# A helical minibinder against an ArsR-type domain

The binder covered a largely helical surface of a bacterial HTH arsR-type domain-containing protein, where leucines, isoleucines and aromatic rings lay among polar and charged side chains.

Target sequence: MEFECCGKNSQEAENVAKTYAFLRAVADTNRLKILCVLQGGSKCVCEIVPAVGISDKLASHHLKQLKSIGLLTEQREGNFIRYGLDRKAIKKYKVILNKIIK

Starting binder, 64 residues: SEEEEEDELLILVAESAEIIIRFARSGNSPLAQLLRQEGPDEFIDDAREALDLVREIRRRRRRR

Predicted starting complex, target first:
């Protein structure tokens, strides 16, 4: 069975769900603080924890949420992961939200 | 530039929070329906807090 035309209706449903997941992930003060910290450059969890003032466990949870919507880059540095902002993803979400608002 | 990139993120968060607040109260779109199904009072409160924080950060960055 070919999947050509049926994917368009599924794609619209996926776009709505993706937009919902994005809105849910960014509307949180701790996740916003993490994003602001990352504006200053890529960071490991050990740098994020003190900058935001949350536990390691909570920081890891929030990072997973931000990663799941594609807002983060990851670079392995030895035993650590260095997180940064995916600037292309930020611009892409801005385009999506502009369509919703206008 | 670094300043434009900083504004982009904050604007994105502010716009997202405003969409949550507006759509949780009204509208029949599939997005509005999803936003309401998750217990909108808590979600709206989270969005308002995030919006307030964005406004505070931008105020500090602009200087008086």

The binder's first helix ran across the target's Gln39, Leu35, Phe22 and Ile101. Its second helix covered the target's Tyr20, and its third reached from the target's Arg24 to Gln39. Every structure and binding outcome here came from computation, not experiment. Each variant was built on the best design so far and compared with it, and all replacements were in the binder.

## The rim and the hydrophobic contacts beside it

The first variant was Glu6→Tyr + Asp46→Leu. Glu6 had rested against the target's Gln39 and hydrogen-bonded to it through its own backbone, while Asp46 grazed Ala27. The modelled interaction got weaker. Tyr6 reached the target's Leu35, Cys36 and the backbone of Leu32, and Leu46 met Ala27, but the binder moved, perhaps at a cost to its overall fit.

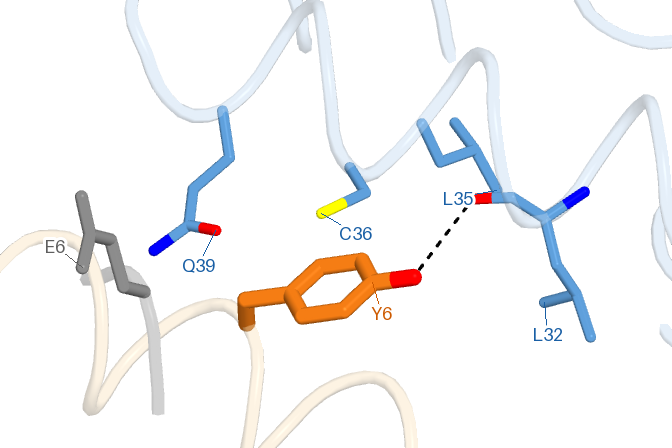
Glu6→Tyr beside the target's Leu32, Leu35, Cys36 and Gln39, with the old side chain gray, the new one orange and target residues blue. Only one of the repeated predictions is pictured each time, with dashes for its possible hydrogen bonds; the discussion ignores those that don't recur across predictions.

Leu34→Arg + Ala50→Glu altered residues lying against the target's Tyr20 and Ala27, respectively. The pair was predicted to be strongly deleterious. Arg34 found no lasting partner, Glu50 met the target's Asp28 and hydrogen-bonded to the Thr29 backbone, and the binder repositioned. Both the lost hydrophobic contact and an acid placed beside Asp28 could have contributed.

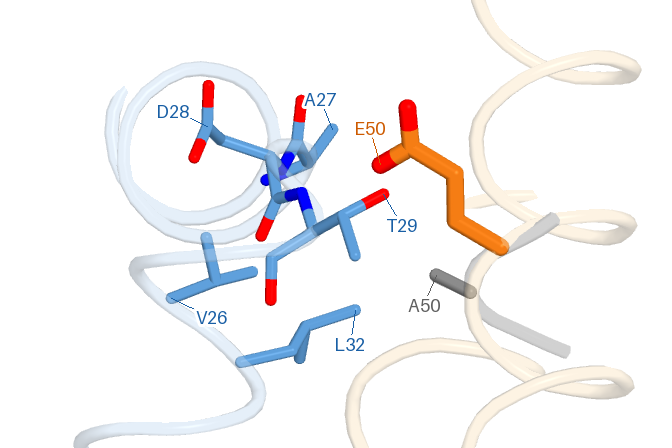
Ala50→Glu near the target's Ala27, Asp28 and Thr29.

In Leu9→Phe + Ile20→Val, the original leucine had touched the target's Leu35 and Gln39, and the isoleucine Leu23. The modelled interaction became much weaker. Phe9 added the target's Leu32 and Ile90, and Val20 kept Leu23, but the binder's Glu15, Ile19 and Phe23 lost contacts around the target's Ile100 and Ile101. Which replacement loosened that end was unclear.

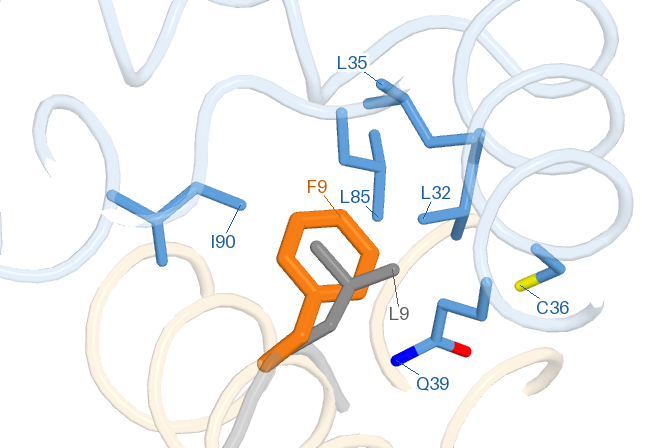
Leu9→Phe among the target's Leu32, Leu35, Gln39 and Ile90.

Next came Ile11→Tyr + Leu53→Gln. Ile11 had only brushed the target's Lys94, whereas Leu53 sat against Thr29, Leu32 and Lys33. This was expected to hurt badly. Tyr11 made no stable contact and Gln53 retained only the target's Thr29, suggesting that an amide covered this patch poorly.

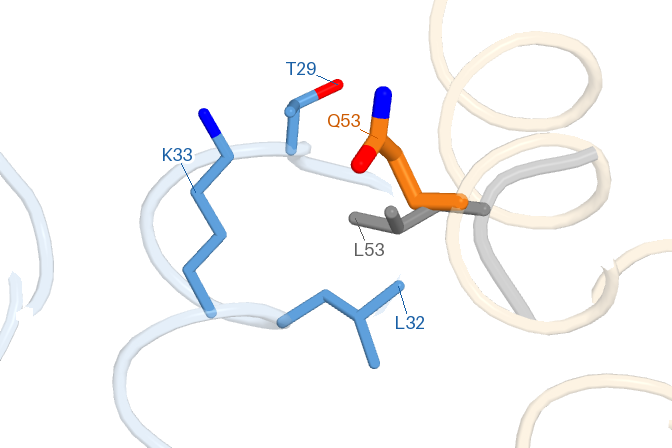
Leu53→Gln facing the target's Thr29, Leu32 and Lys33.

Leu53→His changed that same contact with the target's Thr29, Leu32 and Lys33 on its own. It was predicted to be deleterious. His53 kept only Leu32, and the binder's Arg61 lost its hydrogen bond to the target's Gln39. Leucine's branched, nonpolar side chain probably filled this site better than a flat, polar ring.

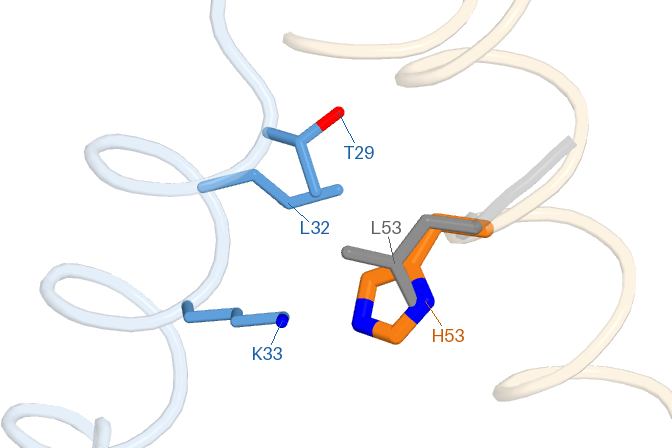
Leu53→His beside the target's Thr29, Leu32 and Lys33.

Glu6→Tyr + Leu9→Thr involved two neighbors of the target's Gln39, with Leu9 also touching Leu35. A weaker modelled interaction followed. Both new residues still met Gln39, and Thr9 kept Leu35, but hydrogen bonds to Gln39 from the binder's position 6 backbone and Arg61 disappeared. Their loss may have mattered, as may threonine's smaller hydrophobic surface.

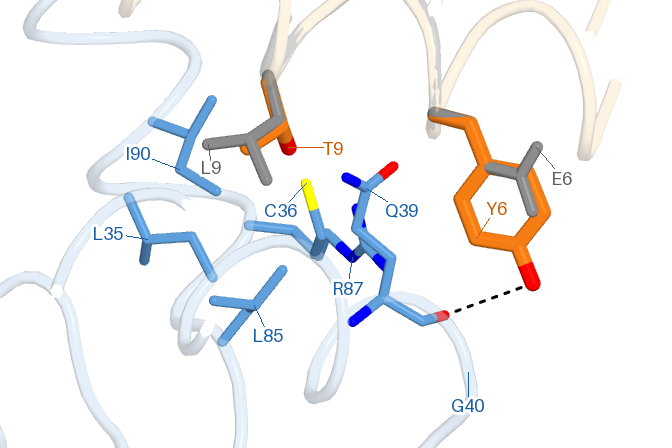
Glu6→Tyr + Leu9→Thr near the target's Leu35, Gln39 and Ile90.

## The third helix and the central hydrophobic patch

Phe43→Leu exchanged a ring that had lain against the target's Arg24. The modelled interaction got stronger, and this variant became the best design so far. Leu43 still touched Arg24, while the binder's Glu38 stopped leaning on the target's Tyr20. The contacts did not explain the gain.

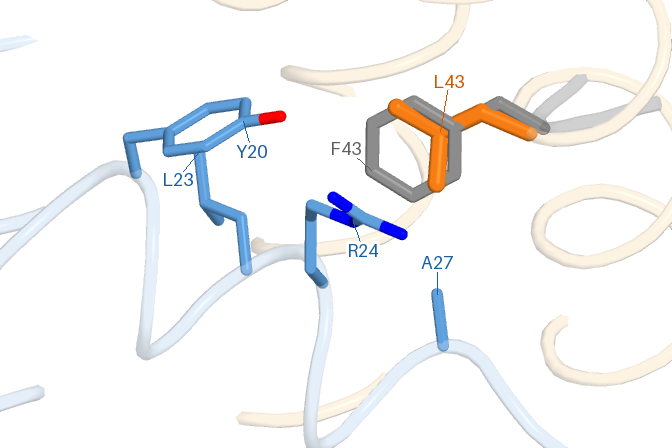
Leu43 in place of Phe43, near the target's Tyr20, Leu23, Arg24 and Ala27.

Glu49→Gln + Ile57→Val concerned marginal contacts, Glu49 with the target's Thr29 and Ile57 with Leu32 and Cys36. The combination was expected to hurt. Gln49 remained marginal, the shorter Val57 lost touch, and the binder's Ala50 left the target's Ala27. The third helix may have sat less snugly.

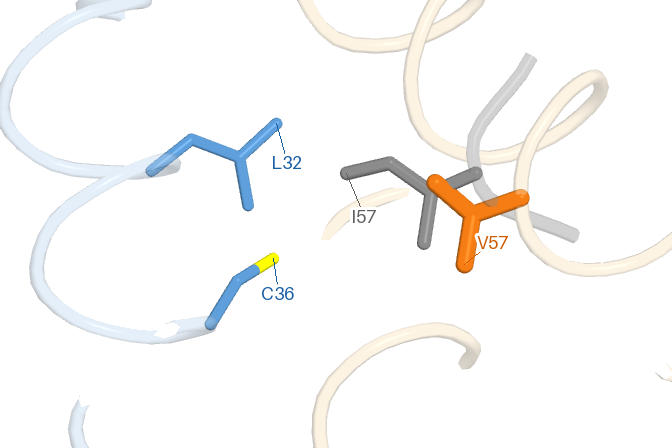
Ile57→Val near the target's Leu32 and Cys36.

Three replacements came together in Leu12→Met + Arg22→Leu + Leu34→Ile. Leu12 had nestled among the target's Phe22, Ile90, Tyr93, Lys94 and Leu97, Arg22 had skimmed Ile101, and Leu34 had covered Tyr20. They were predicted to be neutral and were not kept. Met12 traded the target's Leu97 for Leu71, Leu22 had no consistent partner, and Ile34 retained Tyr20. Similar hydrophobic side chains apparently did similar work.

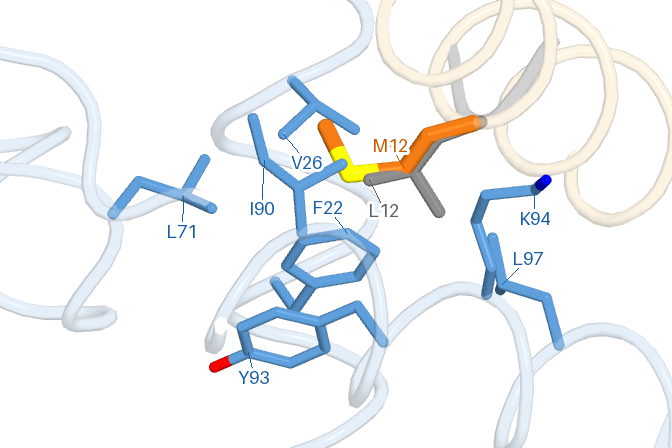
Leu12→Met among the target's Phe22, Leu71, Ile90, Tyr93, Lys94 and Leu97.

Asp46→Asn + Ala50→Val changed two residues by the target's Ala27, which Asp46 grazed and Ala50 touched directly. The pair was predicted to be beneficial and joined Leu43 in the best design so far. Asn46 stayed peripheral, while Val50 extended across the target's Ala27, Asp28 and Thr29. Fuller coverage of this loop was a plausible reason, although removing the charge at position 46 could also have helped.

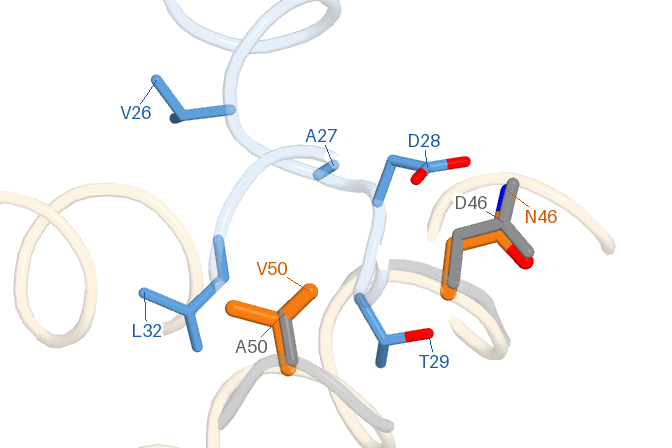
Asp46→Asn + Ala50→Val beside the target's Ala27, Asp28 and Thr29.

Leu12→Phe put a ring where leucine had met the target's Phe22, Ile90, Tyr93, Lys94 and Leu97. The modelled interaction was about unchanged, so leucine stayed. Phe12 had the same partners, suggesting that the pocket accepted extra bulk without rewarding it.

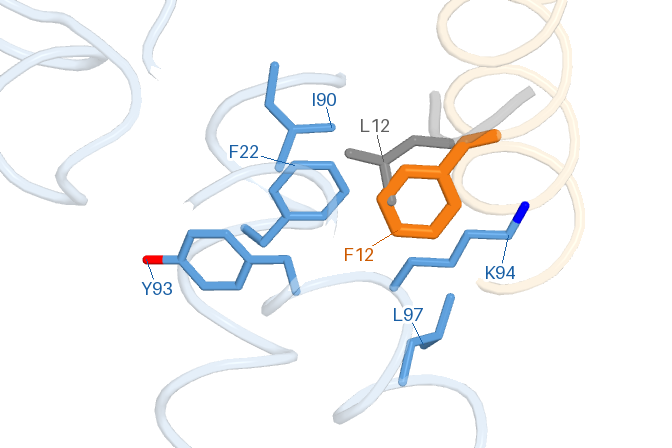
Leu12→Phe among the target's Phe22, Ile90, Tyr93, Lys94 and Leu97.

## Along the first helix and its neighbors

Leu9→Phe + Ile19→Phe + Glu38→Lys spanned the interface. Leu9 had touched the target's Leu35 and Gln39, and Ile19 had touched Leu23, Leu97, Ile100 and Ile101. Glu38 had hydrogen-bonded to the target's Tyr20 and, through its own backbone, to Arg24. Together they were expected to help, and all three were carried forward.

Phe9 now met the target's Phe22, Leu35 and Ile90, Phe19 kept Leu23 and Ile101, and Lys38 made only glancing contacts. The binder's Glu8 gained a salt bridge to the target's Lys94, and its Val13 reached Val26. The first helix may have seated better, but no single replacement could be credited. Phe9 had fared differently alongside Val20, where it did not reach the target's Phe22.

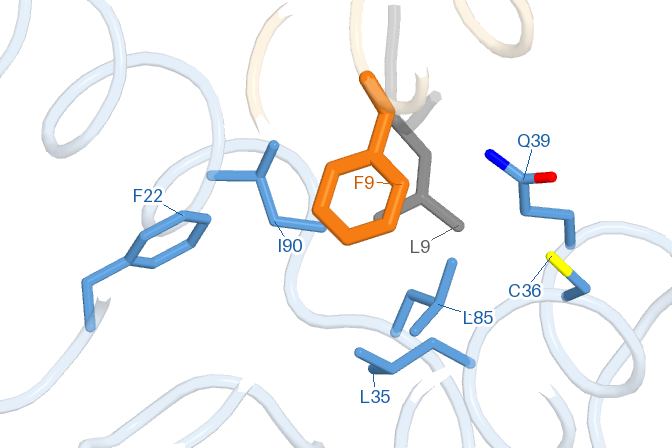
Leu9→Phe near the target's Phe22, Leu35 and Ile90.

Phe9→Met + Phe19→Val removed both rings, one from the target's Phe22, Leu35 and Ile90, the other from Leu23 and Ile101. The modelled interaction weakened. Met9 spread toward the target's Leu32, Cys36 and Gln39 but lost Phe22, and Val19 added Ile100. The binder's Glu8 salt bridge and Val13 contact with the target's Val26 also went, suggesting that the rings had supported that seating.

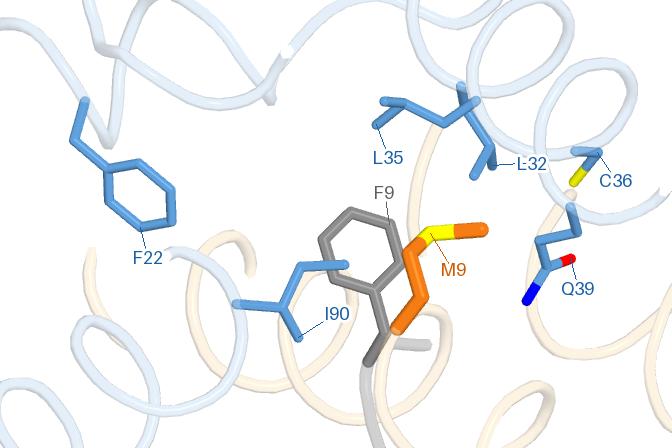
Phe9→Met among the target's Phe22, Leu32, Leu35, Gln39 and Ile90.

In Phe19→Trp + Leu34→Glu + Leu35→Tyr, Phe19 had bridged the target's Leu23 and Ile101, while both binder leucines had covered Tyr20, with Leu35 also touching Leu23. The predicted effect was severely deleterious. The binder moved, Trp19 lost the target's Leu23, Glu34 had no stable partner, and Tyr35 met Val16 instead. The binder's Leu31 left the target's Tyr20 too, so uncovering that ring was a likely cost.

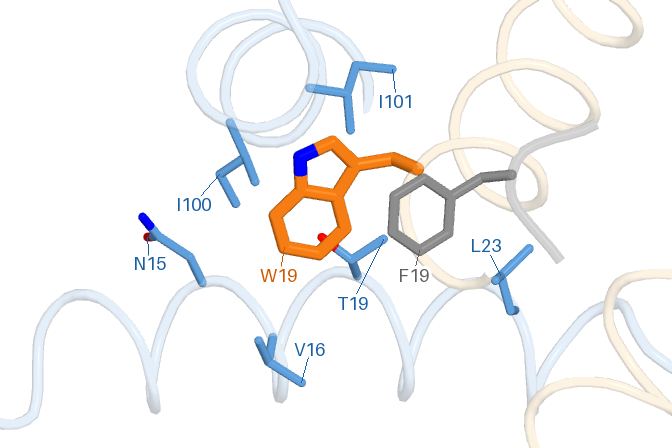
Phe19→Trp near the target's Val16, Thr19, Leu23, Ile100 and Ile101.

Val13→Tyr enlarged a residue tucked against the target's Val26 and Leu32. This single replacement made the modelled interaction far weaker. Tyr13 kept both partners and added the target's Leu35, but the binder's Phe9 lost Phe22 and its Glu6 lost the hydrogen bond to Gln39. The ring was probably too large to fit without disturbing its neighbors.

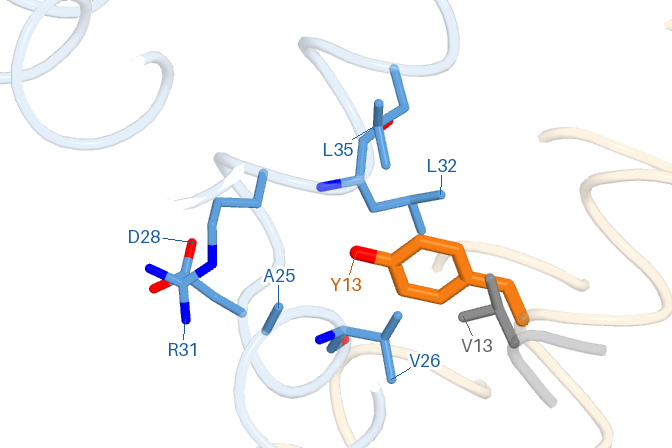
Val13→Tyr beside the target's Val26, Leu32 and Leu35.

Glu2→Gln removed a charge from a residue that scarcely reached the target's Gln39. It was predicted to be neutral and was set aside. Gln2 remained just as peripheral, which probably explained the indifference.

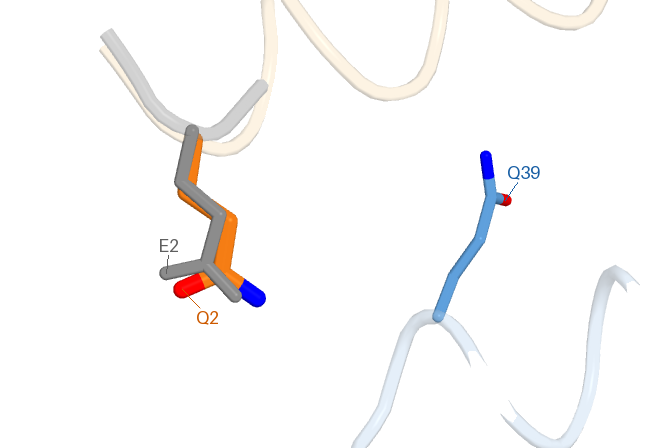
Glu2→Gln near the target's Gln39.

Leu12→Tyr + Leu53→Lys replaced one leucine against the target's Phe22, Lys94 and Leu97 and another against Thr29, Leu32 and Lys33. This was expected to hurt greatly. Tyr12 lost the target's Phe22, Lys53 kept only Leu32, and the binder's Glu8 salt bridge broke. A hydroxyl in a hydrophobic pocket and a positive charge near the target's Lys33 were both plausible causes.

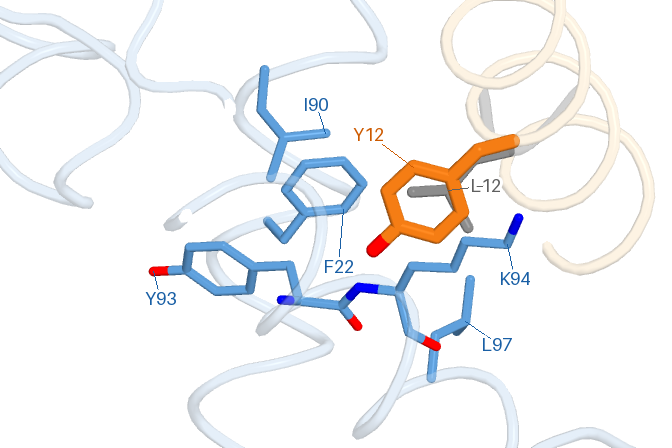
Leu12→Tyr among the target's Phe22, Ile90, Tyr93, Lys94 and Leu97.

Phe19→Leu + Lys38→Thr + Leu53→Ala altered Phe19's contact with the target's Leu23 and Ile101, Lys38's light touch on Tyr20 and Arg24, and Leu53's cover of Thr29, Leu32 and Lys33. The modelled interaction got much weaker. Leu19 kept its partners and Thr38 hydrogen-bonded to the target's Tyr20 and Arg24, but Ala53 only brushed Leu32. The binder's Phe9 also lost the target's Phe22. The new hydrogen bonds apparently could not offset the lost hydrophobic contact.

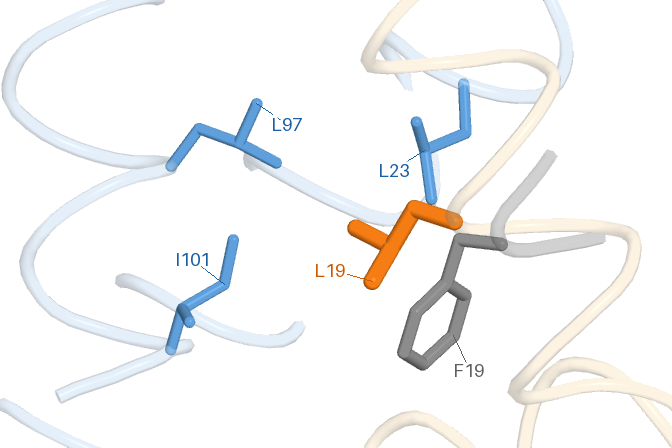
Phe19→Leu beside the target's Leu23, Leu97 and Ile101.

## The interface as a whole

The best design overall carried Leu9→Phe + Ile19→Phe + Glu38→Lys + Phe43→Leu + Asp46→Asn + Ala50→Val. Its interface was predicted with confidence, and its modelled interaction was far stronger than that of the starting binder.

Final binder: SEEEEEDEFLILVAESAEFIIRFARSGNSPLAQLLRQKGPDELIDNAREVLDLVREIRRRRRRR

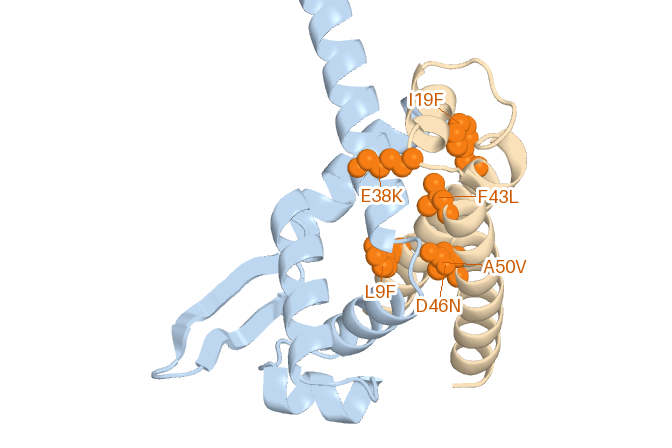
The final complex, with the target pale blue, the binder pale orange and side chains that differ from the start shown as orange spheres.

The predictions favored well-fitted hydrophobic side chains. On the binder's first helix, these were phenylalanines at 9 and 19, taken together, against the target's Phe22 and Leu23, and a small valine at 13 against Val26 and Leu32. Position 12 accepted leucine, methionine or phenylalanine. Binder leucines at 31, 34 and 35 covered the target's Tyr20, and isoleucine was tolerated at 34. On the third helix, the predictions favored leucine at 43 by the target's Arg24, valine at 50 over the Ala27 loop, and leucine at 53 across Thr29, Leu32 and Lys33. At the edges, the binder's Glu6 and Arg61 hydrogen-bonded to the target's Gln39, and its Glu8 paired with Lys94.

The clearest things to avoid, by these predictions, were a bulky ring at binder position 13 and giving up Leu53, since every variant that replaced it fared worse. Charges at 34 or 50 and tyrosine at 6 or 12 were also suspect, though they were tested only in combination. Extra contacts at one position were not in themselves expected to help, especially when neighboring residues lost theirs.